# Nanobody edits against a Dyadobacter UspA domain-containing protein

Target, a UspA domain-containing protein from Dyadobacter: MRTVVIPTDFTNEGIQIAEAIVREMRDEVRLIFTHLFHVADDIQDLLFSTYREKEYELVPEEFWEECRMLREAYPEISSIKIDFFYGNKLALLKNFLEYYETDLIAYSEQYGIPKLTKSSLDALPVLKKTGYMMINADMVRVSSLADAGGYR

Starting nanobody, numbered sequentially along its chain: EVQLVESGGGLVQPGRSLTLSCAASGFTIKYPEMGWYRQAPGKQRELVAAIQSYIIKYADSVKGRFTISRDNAKNSIYLQMNSLRPEDTALYYCAIDLGFSAANYGGGDWYYWGQGTQVTVSS

This is the structural model for those sequences.
Amino acid sequence: MRTVVIPTDFTNEGIQIAEAIVREMRDEVRLIFTHLFHVADDIQDLLFSTYREKEYELVPEEFWEECRMLREAYPEISSIKIDFFYGNKLALLKNFLEYYETDLIAYSEQYGIPKLTKSSLDALPVLKKTGYMMINADMVRVSSLADAGGYR
Amino acid sequence: EVQLVESGGGLVQPGRSLTLSCAASGFTIKYPEMGWYRQAPGKQRELVAAIQSYIIKYADSVKGRFTISRDNAKNSIYLQMNSLRPEDTALYYCAIDLGFSAANYGGGDWYYWGQGTQVTVSS
Repeated sequence: MRTVVIPTDFTNEGIQIAEAIVREMRDEVRLIFTHLFHVADDIQDLLFSTYREKEYELVPEEFWEECRMLREAYPEISSIKIDFFYGNKLALLKNFLEYYETDLIAYSEQYGIPKLTKSSLDALPVLKKTGYMMINADMVRVSSLADAGGYR
Repeated sequence: EVQLVESGGGLVQPGRSLTLSCAASGFTIKYPEMGWYRQAPGKQRELVAAIQSYIIKYADSVKGRFTISRDNAKNSIYLQMNSLRPEDTALYYCAIDLGFSAANYGGGDWYYWGQGTQVTVSS
């Protein structure tokens, strides 16, 4: 079993990254979609937010539906989770990745990790410093006319 | 405060059905992953079913017999248990996984558990 963390803006691009990685792997896969934010100036907002409703509202209903369809298309995907990370401290980011038992981080160099809000962290440089294996999905994708539907 | 209250357990004969309910308070259930877990005597707690928005997972032992659902208006999840077997006898827990960010910044655990509801299938 392999755990893949995918930093994303919660668009179809994140689904295409996931599909490319799952097709490359020959093992059971757990997927974690996430977005990294700066810590708010007032940390008390973070302490009072127990279920991340504000952040989850940034995830379109269409993205959730695409996750469901991805699991139906690829039975080797044992779970998909969406969670969030706050701050730019490398040690805390490593704790996040260890908590999820992360084997690798997948991204697209061409697409990047676009910001969702002004609070979005420029995530790629800090993720590269974690020492976790990073896979650029641009290098493993199978190009076809079915790019948007390839996970079916 | 986060609170989960299970109901609907009981004694039933093999082959019959039960519906478990879990009413949540202190948070909105729409987004976090919620699930049903069970613990039989002398066994470890195991996942039965989980739901996060449209994403649903079942244990292999219950797939095709059990159905998890969510009702956002009632702030509740359900477990429809069909074709019950003696090996389904267990204490069934409702749980919520708020994730790393909630535990790390929220000042509590990322998992909250109900007290459980007993399901007993006559053997």

All structures and outcomes here are computed predictions, and none has been checked by experiment.

## E33W/F100R

Does E33W/F100R improve the starting binder's predicted affinity for the target?

Result: No, predicted affinity drops sharply, and the mutant cannot be placed reliably on the target. In the starting binder, E33 forms a salt bridge with target K81, while F100 rests against target F85, N95, F96 and Y99. Losing the charge pair or bringing arginine into that largely aromatic patch could each be responsible. The start remains the running best.

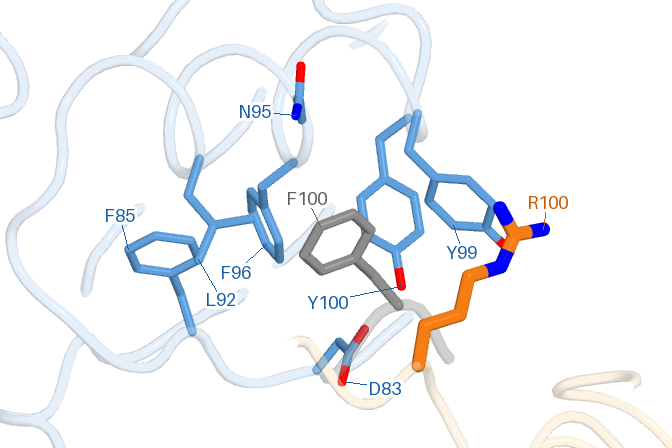
F100R overlaid on the earlier pose, with the old side chain gray, the new one orange, and target residues including F85, F96 and Y99 blue. Each close-up shows one of several predicted models, with close polar atoms joined by dashes; the discussion ignores those that don't recur across predictions.

## F27S/A102V/Y111L

Is F27S/A102V/Y111L positive, negative or null for predicted affinity?

Result: Strongly negative, most likely, with no dependable pose. Beforehand, binder F27 has no steady target contact, and A102 and Y111 only graze target R52 and K81, respectively. These contacts do not explain the loss, though the two aromatics may support the binder's loops.

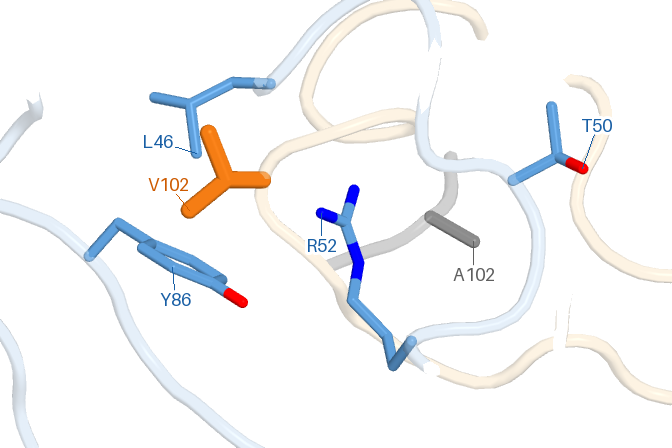
A102V overlaid on the earlier pose, near target L46, R52 and Y86.

## Q52I/L98T/F100L

With Q52I/L98T/F100L, does the binder become less sticky toward the target?

Result: Yes, it is predicted to be far less sticky, and its placement is uncertain. Binder Q52 normally touches target W64 and hydrogen-bonds to target Y56, a bond that isoleucine's side chain cannot make. The binder also loses the F100 ring, while its L98 has no steady contact to lose. No single edit can be blamed.

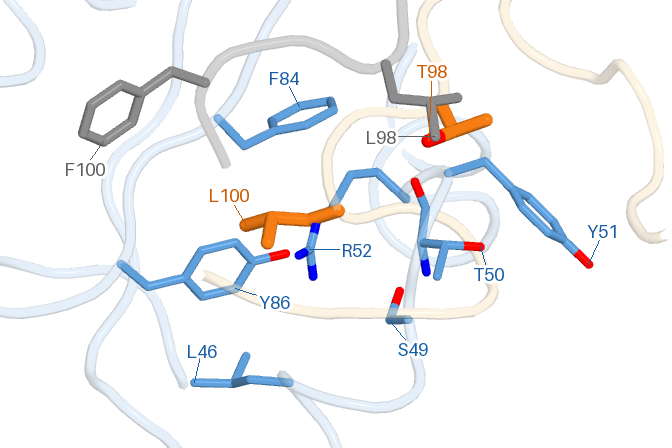
F100L and L98T overlaid on the earlier pose, near target R52, F84 and Y86.

## Y54R/I55F/K57R

Imagine a mutant differing from the running best only by Y54R/I55F/K57R. How does its affinity compare?

Result: Predicted affinity is roughly unchanged, and the edits are not kept. Binder R54 replaces tyrosine's packing and hydrogen bond with salt bridges to target E61 and E65. Binder F55 meets target W64, C67 and I80, as isoleucine does. However, binder R57 approaches the like-charged target K81, and binder Q52 loses its hydrogen bond, so gains and losses may cancel.

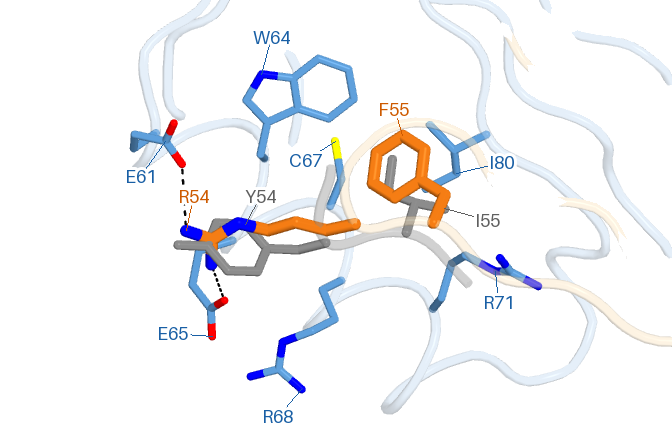
I55F and Y54R beside target E61, W64, E65 and I80.

## Y54I/S101G

Can you tell whether Y54I/S101G improves affinity?

Result: Yes, predicted affinity improves, and this mutant becomes the running best. In CDR2, binder I54 gives up the hydrogen bond to target E61 but still lies against the target helix at W64, E65 and R68. In CDR3, binder G101 loses serine's contact with target Y86. The contacts show no obvious gain; a more compact side chain or a more flexible loop may fit better.

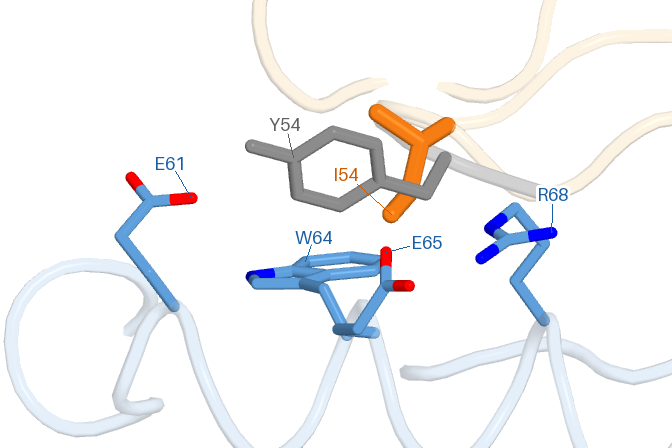
Y54I beside target E61, W64, E65 and R68.

## E33Y/F100T/Y105N

How would you rate E33Y/F100T/Y105N for affinity: positive, negative or null?

Result: Positive, by prediction, and all three edits carry forward. Binder Y33 leans on target K81 without the former salt bridge, T100 only brushes target D83 and F84, and N105 loses tyrosine's hydrogen bond to the target Y86 backbone. Binder K57 trades contact with target S79 for a bond to the target S78 backbone. These changes, mostly losses, do not readily explain the improvement.

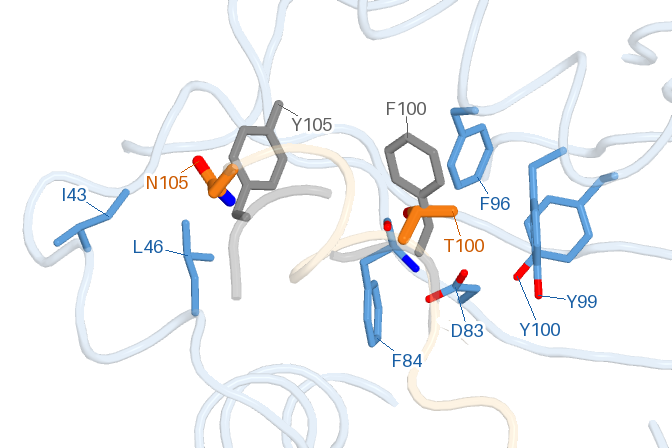
F100T and Y105N with target L46, D83, F84 and F96.

## S53Y

Does S53Y make the binder less sticky toward the target?

Result: No, it is predicted to become stickier, and the mutant is the new running best. Serine at this CDR2 position touches only target W64. Tyrosine keeps that contact and also reaches target E61, packing against it and forming a hydrogen bond. A ring tipped with a hydroxyl seems well suited to these aromatic and acidic neighbours. Binder K57 also gains contact with target R71.

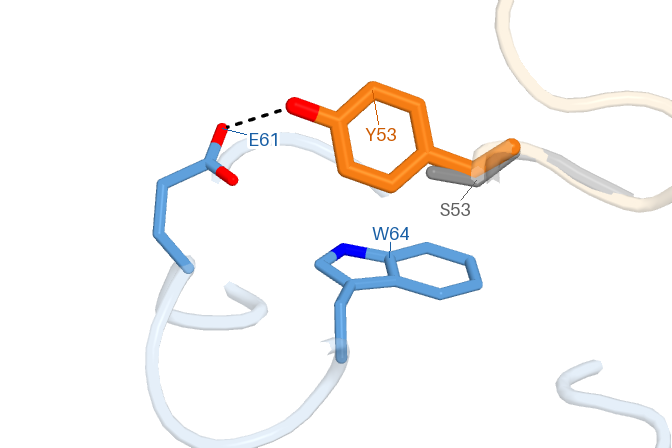
S53Y beside target E61 and W64.

## Y31R/Y53F/Y111T

Suppose the running best receives Y31R/Y53F/Y111T. How does its affinity compare?

Result: Predicted affinity is much lower, and no reliable pose emerges. Arginine replaces the binder's Y31 ring, which sits against target Y56 and W64, and binder F53 lacks the hydroxyl that bonds to target E61. Either could matter, whereas binder Y111 has only a glancing contact with target K81.

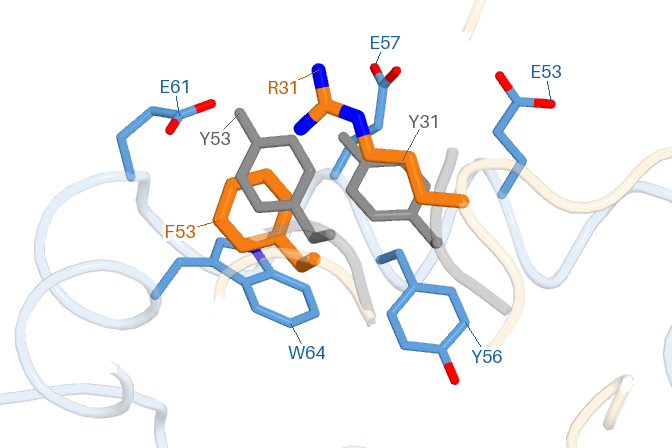
Y53F and Y31R overlaid on the earlier pose, near target Y56, E61 and W64.

## Y31T/I54Q/W110Y

Does Y31T/I54Q/W110Y improve affinity for the target?

Result: No, computed affinity falls steeply, leaving the pose unresolved. In the running best, binder Y31 meets target Y56 and W64, I54 meets target W64, E65 and R68, and W110 meets target Y99. Smaller or more polar replacements may weaken all these patches together.

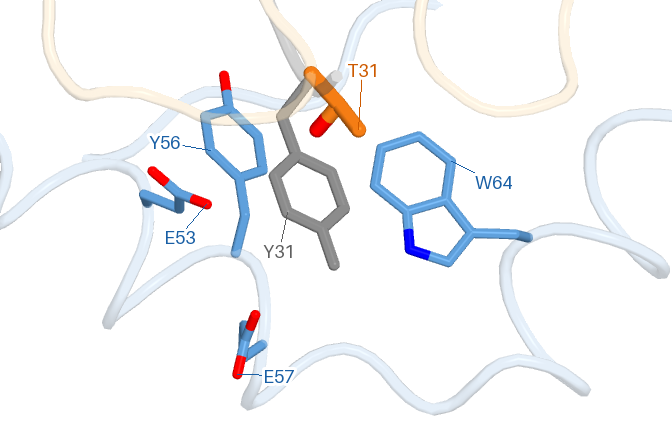
Y31T overlaid on the earlier pose, near target E53, Y56 and W64.

## Y31M/L98D/N104F

Is Y31M/L98D/N104F positive, negative or null for affinity?

Result: Strongly negative in the prediction, with no trustworthy pose. The binder again loses its Y31 ring. It also gains a charge at position 98, whose backbone bonds to target R52, and bulk at position 104, which touches target F48. These effects cannot be separated here.

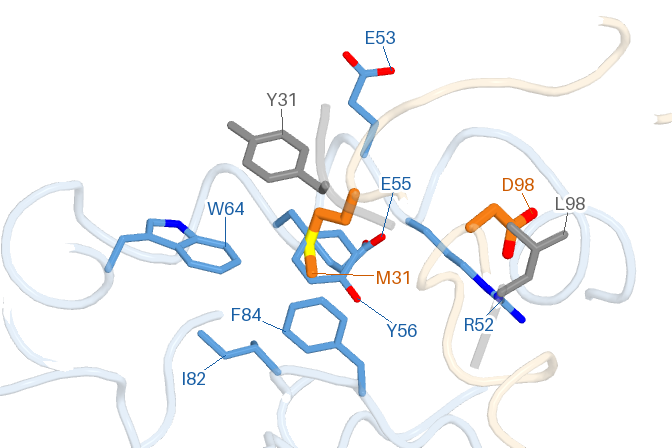
Y31M and L98D overlaid on the earlier pose, near target R52, Y56 and W64.

## T28Q/Y31F/D97Y

With T28Q/Y31F/D97Y, is the binder less sticky?

Result: Yes, it is expected to be much less sticky, and no convincing complex is modelled. Binder F31 keeps a ring, but T28Q alters a hydrogen-bond partner of target E53. D97Y removes the carboxylate that pairs with target K81 and bonds to target Y99. Lost polar contacts are a plausible cause.

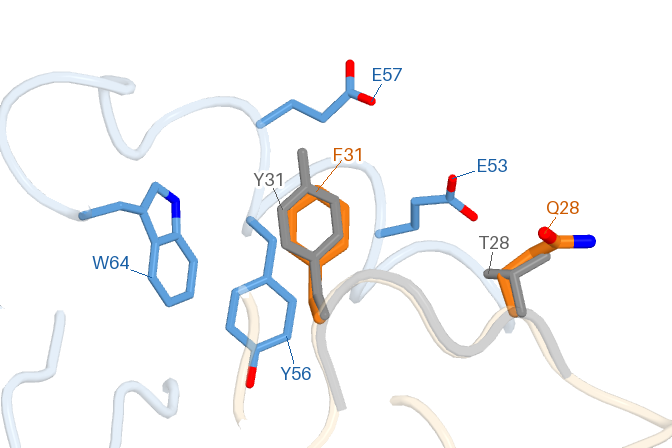
Y31F and T28Q overlaid on the earlier pose, near target E53, Y56 and E57.

## T100F

Imagine changing the running best only by T100F. How does its affinity compare?

Result: Predicted affinity is comparable, so the edit is not kept. In the running best, binder T100 already touches target F96 and bonds through its backbone to target D83. Phenylalanine adds packing against target N95 and Y99 and a backbone bond to target R52. The extra contacts bring no clear benefit, suggesting that the ring is dispensable in this setting.

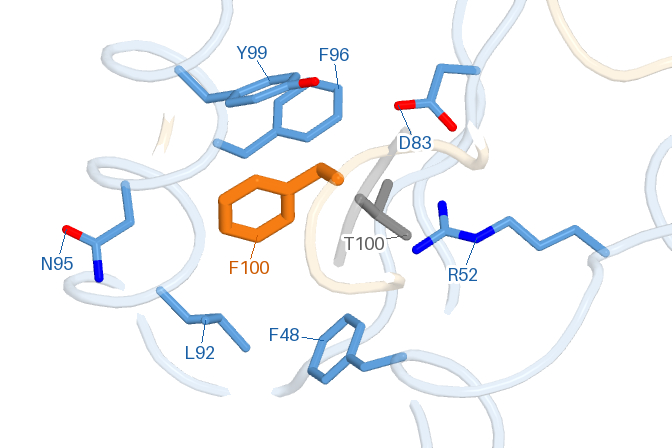
T100F among target R52, D83, N95, F96 and Y99.

## K57D/T100F/N105Y

Can you tell whether K57D/T100F/N105Y improves affinity?

Result: Yes, predicted affinity improves, and the mutant becomes the running best. Binder D57 gives up lysine's bonds to target S78 but forms a salt bridge with target R71, placing a negative charge beside a positive one. Binder F100 lies against target F96 and Y99, and binder Y105 against target V39, Y86 and G87. The pose shifts, with the binder's G101 backbone now bonding to target D83 and its A102 touching target Y86. Since T100F alone changes little, the gain probably involves the other edits or the combination.

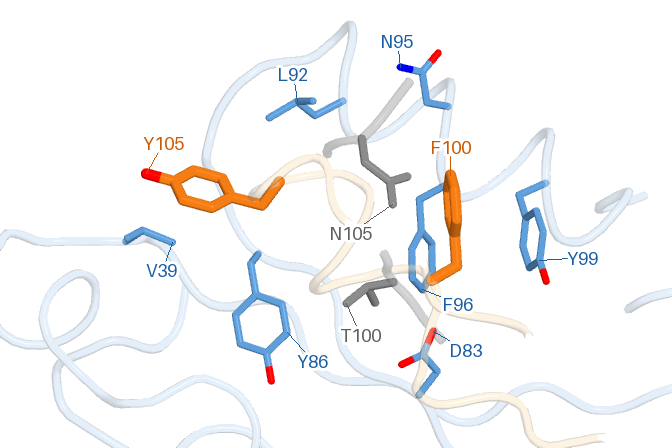
T100F and N105Y with target V39, Y86, F96 and Y99.

## Y53F/I55L/G101S

How would you rate Y53F/I55L/G101S for predicted affinity: positive, negative or null?

Result: Negative, most likely, so the running best stands. Binder F53 keeps its packing but cannot hydrogen-bond to target E61. Binder L55 retains isoleucine's contacts and adds target R68. Binder S101 touches target Y86 but loses the backbone bond to target D83, and binder N104 loses its bond to the target L92 backbone. The lost bonds may outweigh the contacts gained.

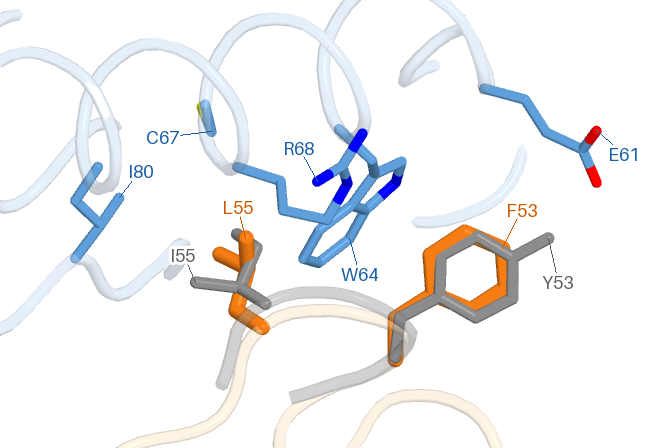
I55L and Y53F beside target E61, W64, C67 and I80.

## Y53I/G101M

Does the Y53I/G101M mutant become less sticky toward the target?

Result: Yes, it is modelled as far less sticky. Binder I53 holds on to target W64 but no longer reaches E61. Binder M101 settles against target F85 and Y86, losing the backbone bond to D83, and binder Y31 loses contact with target W64. Although binder F100 packs more widely, added nonpolar contact again seems a poor exchange for hydrogen bonds.

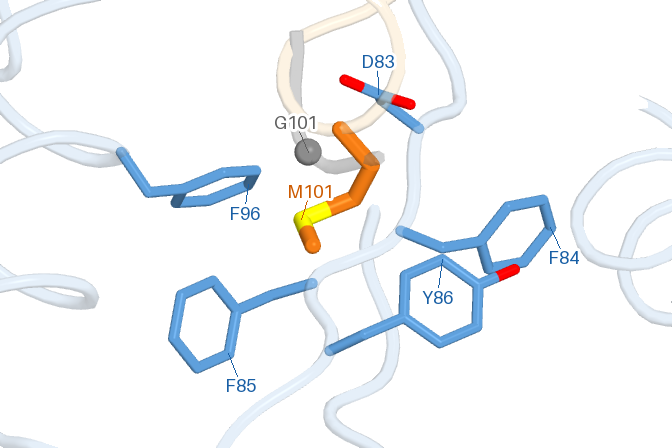
G101M beside target D83, F85 and Y86.

## L98D

Picture the running best with L98D as its only edit. How does its affinity compare?

Result: Predicted affinity is lower, and the edit is dropped. Binder L98 only skims target R52. Aspartate forms a salt bridge there but also sits near the like-charged target D83. The pose shifts: binder D97 gains contacts, while binder F100 loses target D83, F96 and Y99. Repulsion and rearrangement apparently cost more than the bridge provides.

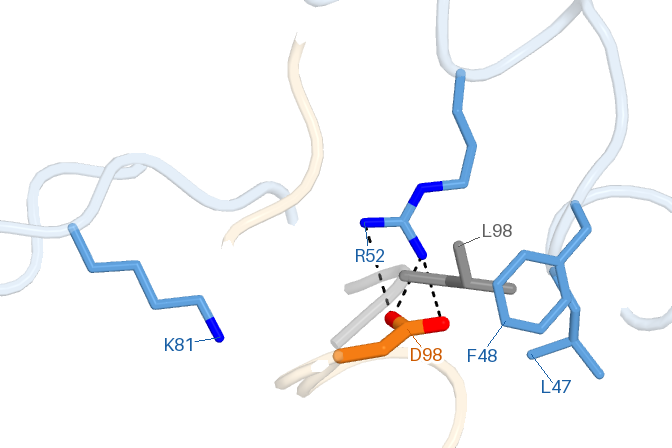
L98D with the old binder overlaid on the new pose, near target F48, R52 and K81.

## Y31M/Y53V/D57W

Does Y31M/Y53V/D57W improve this binder's affinity?

Result: No, predicted affinity drops greatly, and the mutant has no credible pose. The edits remove the binder's Y31 ring from target E53, Y56, E57 and W64, its Y53 hydroxyl from target E61, and its D57 charge from target R71. Any of these losses could contribute.

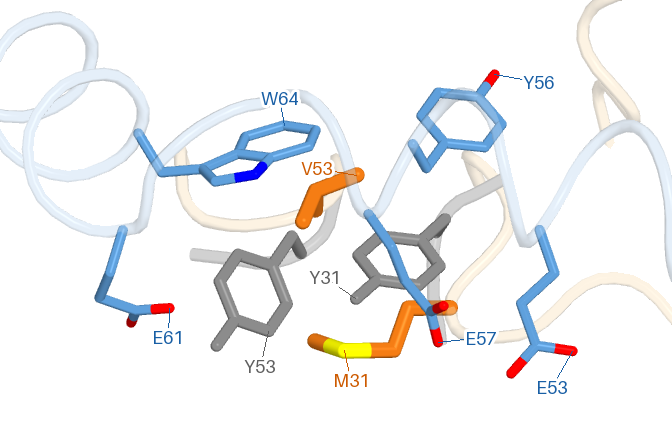
Y53V and Y31M overlaid on the earlier pose, near target Y56, E61 and W64.

## E33Y/S53Y/Y54I/K57D/S101G in context

These net edits give the overall best design, which has a confidently modelled interface and is predicted to bind far better than the start.

Its sequence: EVQLVESGGGLVQPGRSLTLSCAASGFTIKYPYMGWYRQAPGKQRELVAAIQYIIIDYADSVKGRFTISRDNAKNSIYLQMNSLRPEDTALYYCAIDLGFGAANYGGGDWYYWGQGTQVTVSS

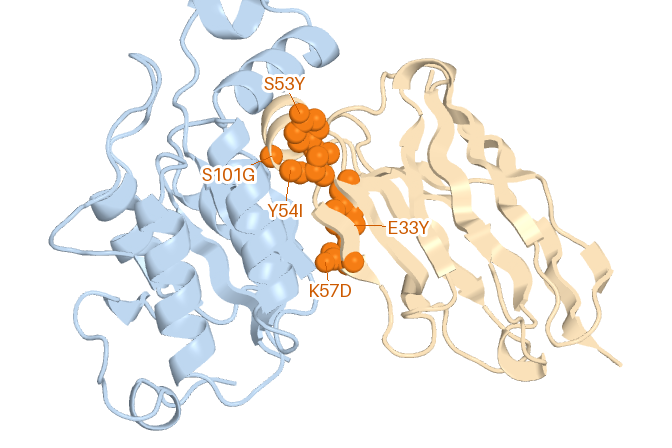
The whole complex, with the target pale blue, the binder pale orange, and side chains that differ from the start as orange spheres.

The predictions favor a binder that surrounds target W64 with Y31, Q52, Y53, I54 and I55. Tyrosine at binder position 53, reaching target E61, has the clearest support because it helps as a single edit. Every mutant replacing binder Y31 fares far worse, though each carries other edits. Nearby, the favored design pairs acidic D57 and D97 with target R71 and K81, and rests Y33 against that same lysine.

In CDR3, the predictions favor backbone bonds from binder positions 100 and 101 to target D83, with glycine apparently best at 101. The binder's aromatic Y105 and W110 cover target Y86 and Y99, while position 100 can accept threonine or phenylalanine in at least one setting. The predictions argue against aspartate at binder position 98, against stripping aromatic rings from around target W64, and against adding bulk at binder position 101 at the expense of backbone hydrogen bonds.